The binder covered a methionine-rich surface of the nucleoid-associated protein PA1533, where helices from both ends of the chain met a tail containing proline and phenylalanine. Glutamines and charged side chains bordered this largely nonpolar patch.

Target sequence: MMKGGMAGLMKQAQQMQEKMQKMQEELANAEVTGQSGAGLVSVVMTGRHDVKRVSLDDSLMQEDKEILEDLIAAAVNDAVRKIEQNNQEKMSGFTSGMQLPPGFKMPF

Starting minibinder sequence: SLKFALDQAFILFLAYFQVVYKLGQDEEADEEDAEELLPVLKKMYEKDRKHLEKEAKGYGLSEEDSKKVEKAAKFYYRILVSGVKIIKKRLS

The predicted pose of the binder on its target:
Amino acid sequence: MMKGGMAGLMKQAQQMQEKMQKMQEELANAEVTGQSGAGLVSVVMTGRHDVKRVSLDDSLMQEDKEILEDLIAAAVNDAVRKIEQNNQEKMSGFTSGMQLPPGFKMPF
Amino acid sequence: SLKFALDQAFILFLAYFQVVYKLGQDEEADEEDAEELLPVLKKMYEKDRKHLEKEAKGYGLSEEDSKKVEKAAKFYYRILVSGVKIIKKRLS
Repeated sequence: MMKGGMAGLMKQAQQMQEKMQKMQEELANAEVTGQSGAGLVSVVMTGRHDVKRVSLDDSLMQEDKEILEDLIAAAVNDAVRKIEQNNQEKMSGFTSGMQLPPGFKMPF
Repeated sequence: SLKFALDQAFILFLAYFQVVYKLGQDEEADEEDAEELLPVLKKMYEKDRKHLEKEAKGYGLSEEDSKKVEKAAKFYYRILVSGVKIIKKRLS
């Protein structure tokens, strides 16, 4: 016979499971914009790392090819970094309010 | 990423760990309470396993990395079951 306190924690665990699944779907489809060159290059990327758009400022058409290549790579890396930061921020919010043994610490 | 998937498996483990921890702290709990929890943990593990498998494919994880996530989830489940069985024996 499950007591009210345990029943409440069970419900919370099931709700967290559902919220986690929903969060995963939302993050996978969410878009970020990576930038380089003070915004002269931008890359729109989803959480699944699908690149939706690469935008180059017209002024870059006058630059050496190597400069464009470097800026595109930087913008892609910036997009990936933003995705990972957003994922971590969302994940860290799930453990607040948990009833864990004293001194327990998250590995992340 | 692999890290993201492993963190998800761990957080789900923590959610169920709270229930097992509460069982062990509850002075009014009896052997039947512990016994009733085992099928619930199994059902939640199977749901979690299917979800993690789906998400691993969606994130493009390699087959090797998907197996690491699966192993972690199974390992956590075994810990929870072992904890409940220890508590159940104490209560018997």

The binder's first helix lay against the target's helices and tail, while its second followed the target's N-terminal helix. All structures and effects on binding described here were computed, so they are plausible estimates and not measurements. Each mutant was compared with its parent, the best design up to that point.

K3R changed a first-helix lysine that only grazed target Q88 and F108. The mutant ranked level with the parent and was set aside. Arginine found no lasting partner, so exchanging one positive side chain for another probably mattered little.

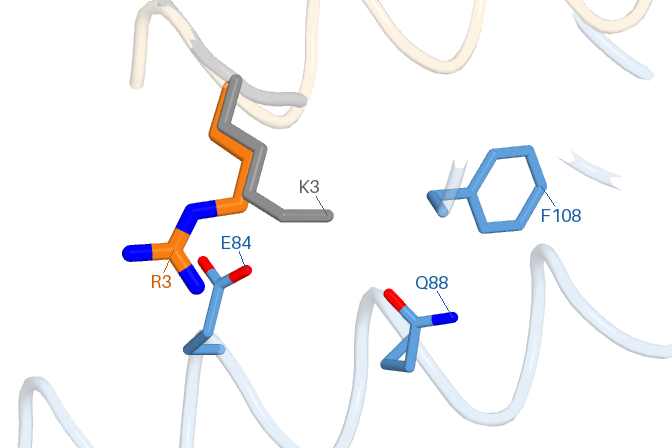
K3R near target E84, Q88 and F108, with the old side chain in gray, the new one in orange and target residues in blue. In every panel, a dashed line is a polar contact in that particular model; the discussion ignores those that don't recur across predictions.

D7F replaced a first-helix aspartate that rested on target M91 and F108. It was predicted to be harmless, but was not kept. The ring also reached target M20, F94, T95 and M106, while binder Q8 lost its hydrogen bond to target Q24. These effects may have cancelled out.

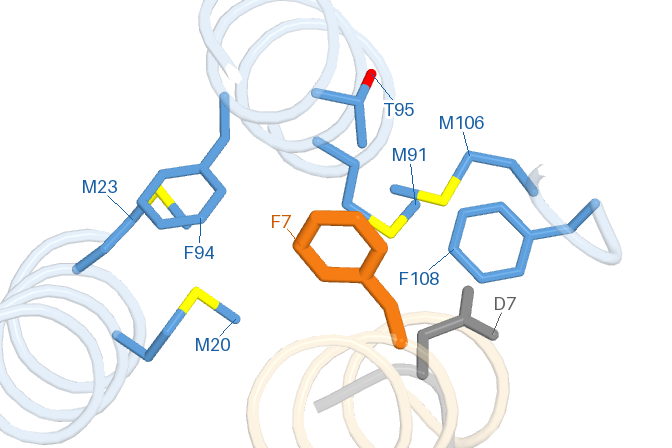
D7F among target M20, M91, F94, T95, M106 and F108.

In the second helix, V40F enlarged a valine lying against target M10. This mutant ranked higher and became the parent. Phenylalanine touched the same methionine, and its broad face presumably covered that flexible, sulfur-containing side chain more fully.

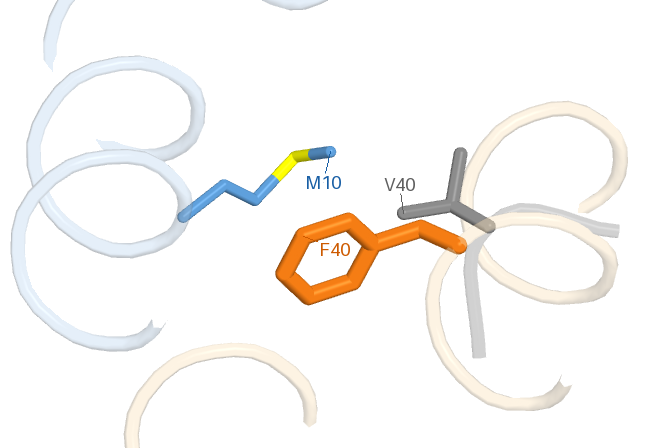
V40F beside target M10.

F4M/F10R/H51F altered residues on both helices. Binder F4 had touched target L27, N87 and M91, F10 the target's tail at F104 and M106 to F108, and H51 target Q21 and Q24. The ranking hardly moved, and the parent stayed. Methionine let go of target L27, arginine held only M106, and the new phenylalanine kept histidine's partners. Binder F13 now met target F104 and M106, perhaps making up for the losses.

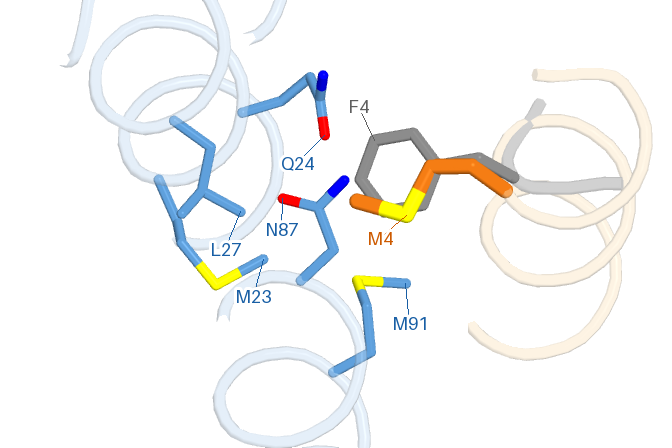
F4M with target M23, Q24, L27, N87 and M91.

Q18Y replaced a first-helix glutamine that touched target M98 and hydrogen-bonded to the backbone of Q99. The change was predicted to diminish binding and was dropped. Tyrosine lay on target P101 instead, and the rigid ring probably could not reproduce the flexible amide's bond to the loop.

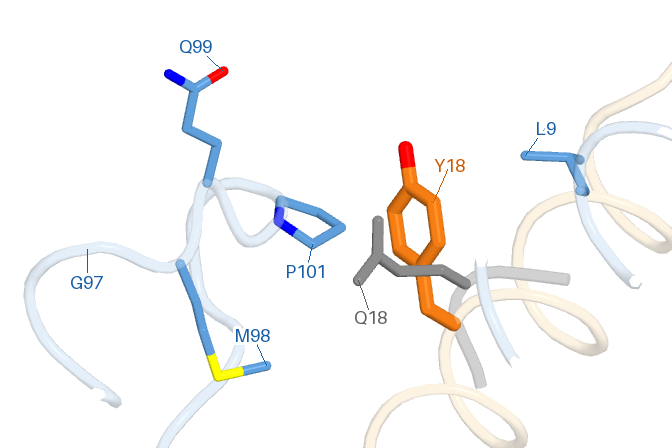
Q18Y near target M98, Q99 and P101.

Y59F took the hydroxyl off a second-helix tyrosine in faint contact with target Q24, A28, G47 and R48. The result was a near tie, so tyrosine remained. Phenylalanine merely brushed target Q24 and G47, suggesting that the hydroxyl had contributed little in this parent.

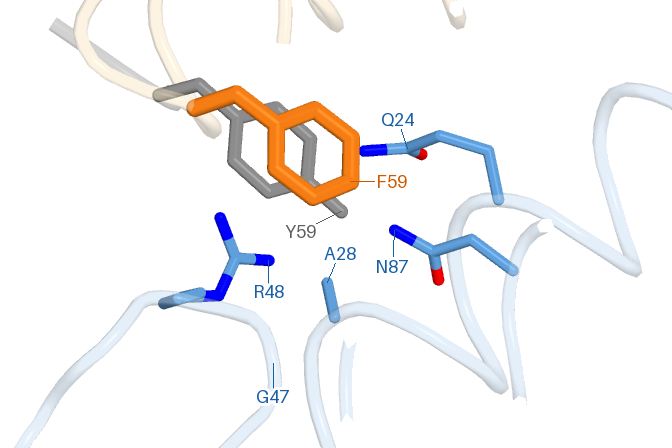
Y59F near target Q24, A28, G47 and R48.

D7Q returned to the binder's aspartate, which in this parent touched only target F108. Predicted to boost binding, it was carried forward. Glutamine hydrogen-bonded to target Q88 and the backbone of P107 while resting on M91, P107 and F108, and binder K3 gained a salt bridge to target E84. Since phenylalanine had made no difference here, the benefit probably came from a long polar side chain more than from losing the charge.

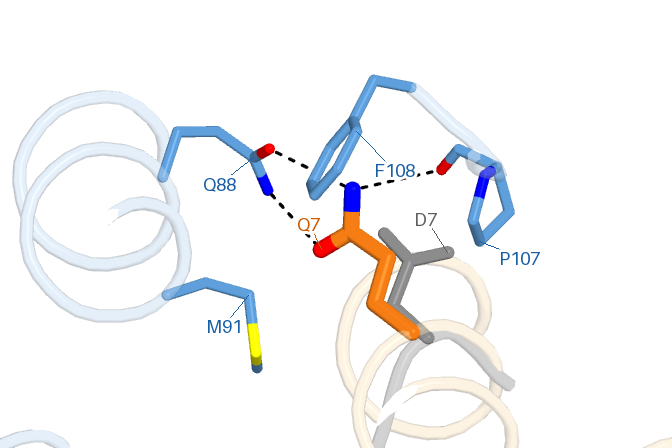
D7Q with target Q88, M91, P107 and F108.

Q7N/A15G/F40L shortened that glutamine, removed a first-helix methyl group from against target A13, and replaced the ring on target M10. The mutant ranked far worse and was discarded. Asparagine bonded to the backbone of target F108 but missed Q88, glycine only skimmed M16 and M20, and leucine still met M10. Reduced reach, thinner packing and glycine's tendency to loosen helices could all have contributed.

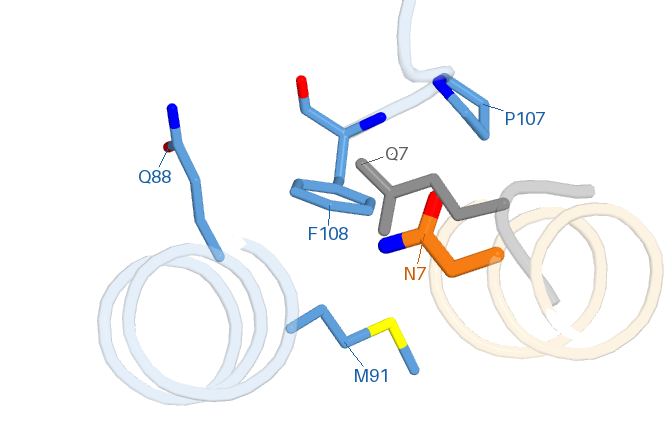
Q7N with target Q88, M91, P107 and F108.

Q8Y/A15I/G58L changed a first-helix glutamine on target M20, Q24 and M91, the alanine on target A13, and a second-helix glycine just reaching target R48. The combination ranked better and became the parent. Tyrosine kept glutamine's partners, isoleucine added target M16 and F94, and leucine settled against R48. Fuller nonpolar packing was a likely cause, although no single change could be credited.

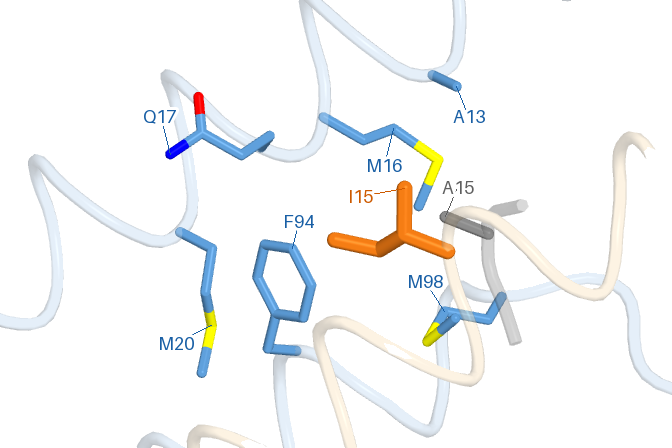
A15I among target A13, M16, M20 and F94.

K22Q removed the charge from a first-helix lysine lying on target L9. The predicted effect was neutral, and lysine stayed. Glutamine made the same contact, which apparently needed no positive charge.

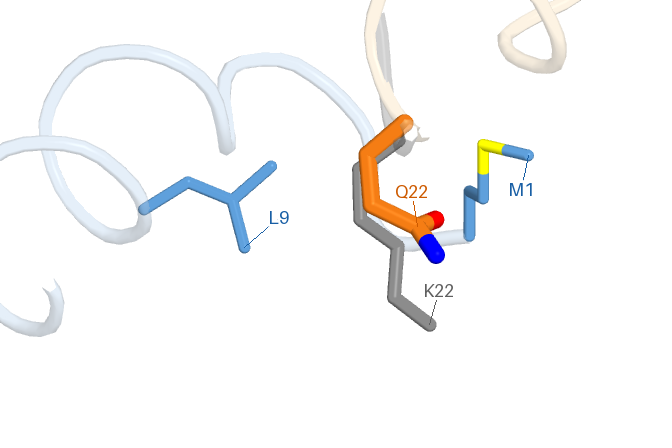
K22Q near target M1 and L9.

I11L moved the branch point of a first-helix residue surrounded by target M20, M91, F94, T95 and F108. It ranked alongside the parent and was not adopted. Leucine lost target F94 and T95, but binder L12 and I15 picked up target M20, possibly in compensation.

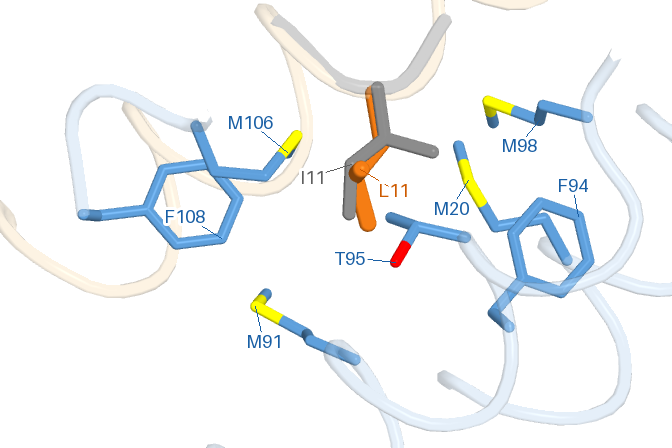
I11L among target M20, M91, F94, T95 and F108.

I11W/Y16F/Q18L changed that same isoleucine, a first-helix tyrosine lightly touching target A13 and Q17, and the glutamine on target M98 and Q99. Together the changes were predicted to be harmful, and none was kept. Tryptophan reached target S92 and M106 but lost F94, phenylalanine lay on A13 and Q17, and leucine traded Q99 for L100 and P101. Binder F4 and I15 also lost contacts, so the bulky indole may have displaced the helix, though its effect was not isolated.

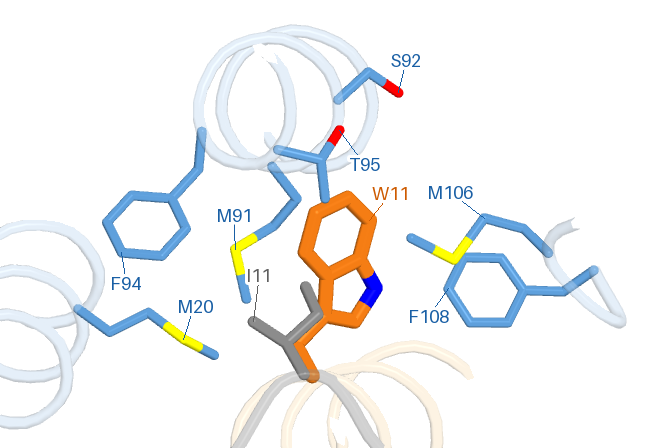
I11W among target M20, M91, S92, F94, M106 and F108.

A5L enlarged a first-helix alanine that had no consistent contact with the target. The mutant ranked higher and took over as parent. Leucine only brushed target Q24, while binder L12 gained contact with target M20. These small differences did not clearly explain the gain.

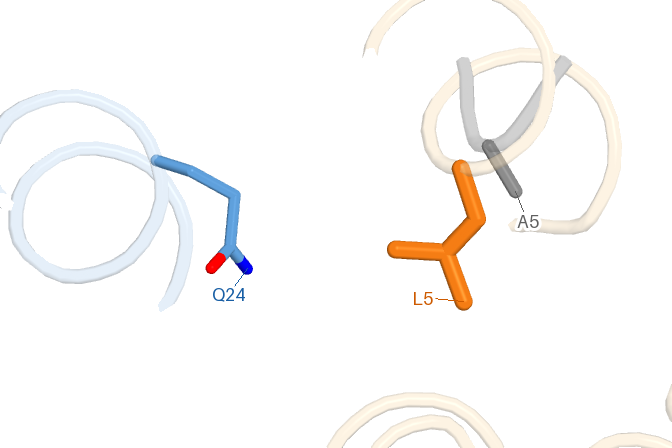
A5L near target Q24.

Y16L replaced the binder tyrosine that now just grazed target Q17. It ranked lower, leaving the parent in place. Leucine scarcely reached target A13, binder K47 and D48 lost their hydrogen bonds to target Q17, and binder I15 left target F94. The ring may have helped indirectly by positioning its neighbours.

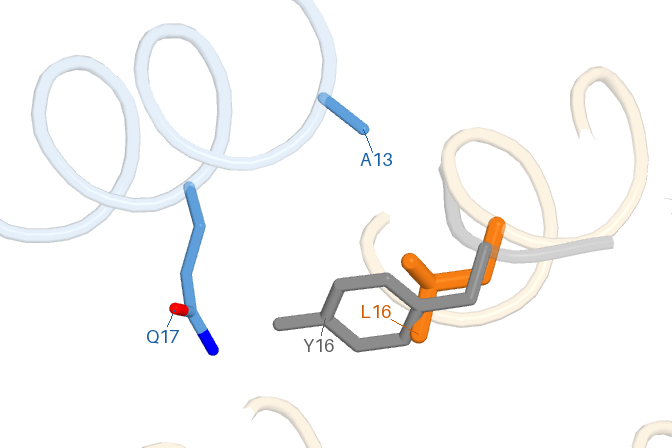
Y16L near target A13 and Q17.

F10N/I15Y/D33Y changed the ring on target F104, P107 and F108, the isoleucine on target A13, M16 and F94, and a second-helix aspartate on target M6. The set was predicted to diminish binding and was rejected. Each new side chain hydrogen-bonded to the target's backbone: asparagine at F108, the first-helix tyrosine at F94, and the other at M2 and K3. However, binder Q7 came away from target M91 and F108, and the salt bridge to target E84 disappeared. The new bonds perhaps could not repay the lost packing around the tail.

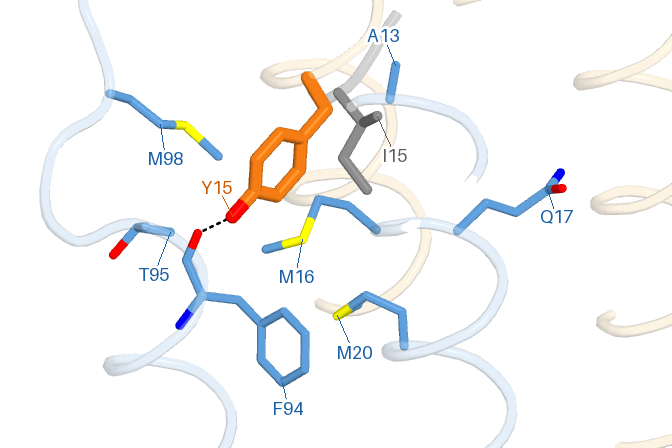
I15Y among target A13, M16, F94 and M98.

V19L lengthened a first-helix valine resting on target L9. The ranking was essentially unchanged, so valine stayed. Leucine added target M10 and A13, but binder Q18 lost its bond to the backbone of target Q99, which may have offset the extra packing.

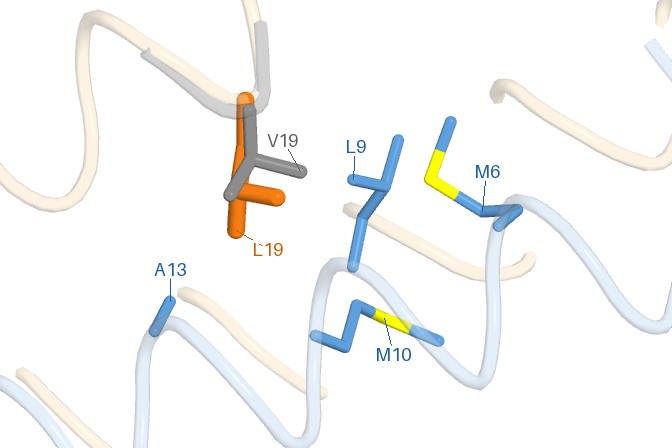
V19L with target M6, L9, M10 and A13.

E55W replaced a second-helix glutamate that hydrogen-bonded to target Q24 and formed a salt bridge with R48, while sitting near the like charge of E25. This mutant ranked worse and was not retained. Tryptophan kept a bond to target Q24 and spread over E25, A28 and R48, while binder L58 lost contact with target R48. The salt bridge was probably worth more than the added surface and the relief from repulsion.

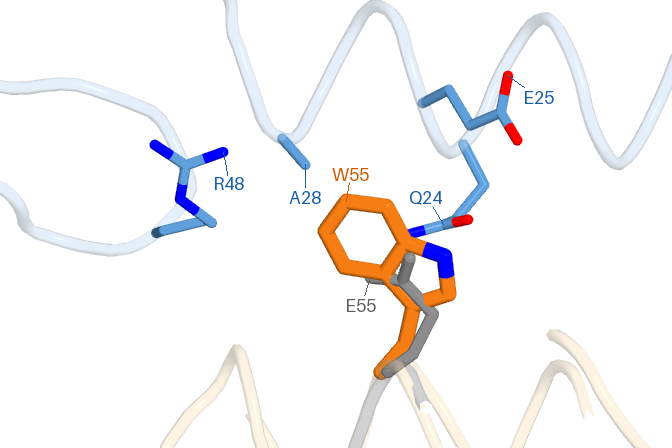
E55W with target Q24, E25, A28 and R48.

The best design overall carried A5L/D7Q/Q8Y/A15I/V40F/G58L. It ranked far higher than the start, and its interface was predicted with confidence.

Final sequence: SLKFLLQYAFILFLIYFQVVYKLGQDEEADEEDAEELLPFLKKMYEKDRKHLEKEAKLYGLSEEDSKKVEKAAKFYYRILVSGVKIIKKRLS

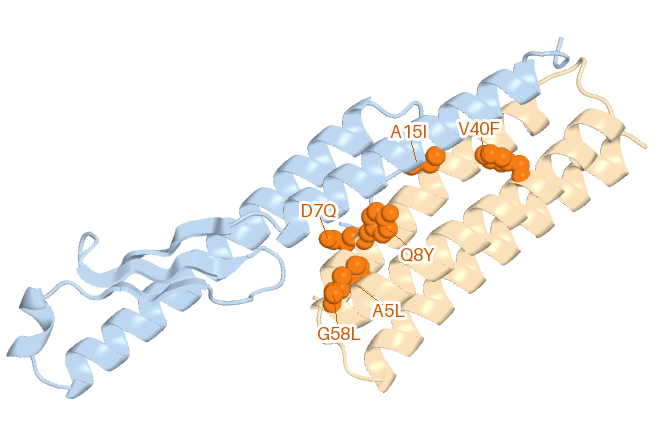
The whole final complex, with the target in pale blue, the binder in pale orange and side chains that differ from the start as orange spheres.

The predictions favored a largely hydrophobic first helix, with binder F4, Y8, I11 and I15 covering the target's helices around M16, M20, M91 and F94, and binder F10 and L14 holding the tail. Binder position 11 accepted either isoleucine or leucine, position 40 preferred an aromatic ring against target M10, and leucine beat alanine at position 5 for unclear reasons. Binder Y8, I15 and L58 were favored as a set.

Around that core, the predictions favored well-placed polar groups: glutamine at binder position 7 for target Q88, glutamine at 18 for the backbone of target Q99, and glutamate at 55 for target Q24 and R48. They argued against putting large aromatics in place of binder Q18 or E55, against exchanging the ring of Y16 for leucine, and especially against shrinking positions 7, 15 and 40 together.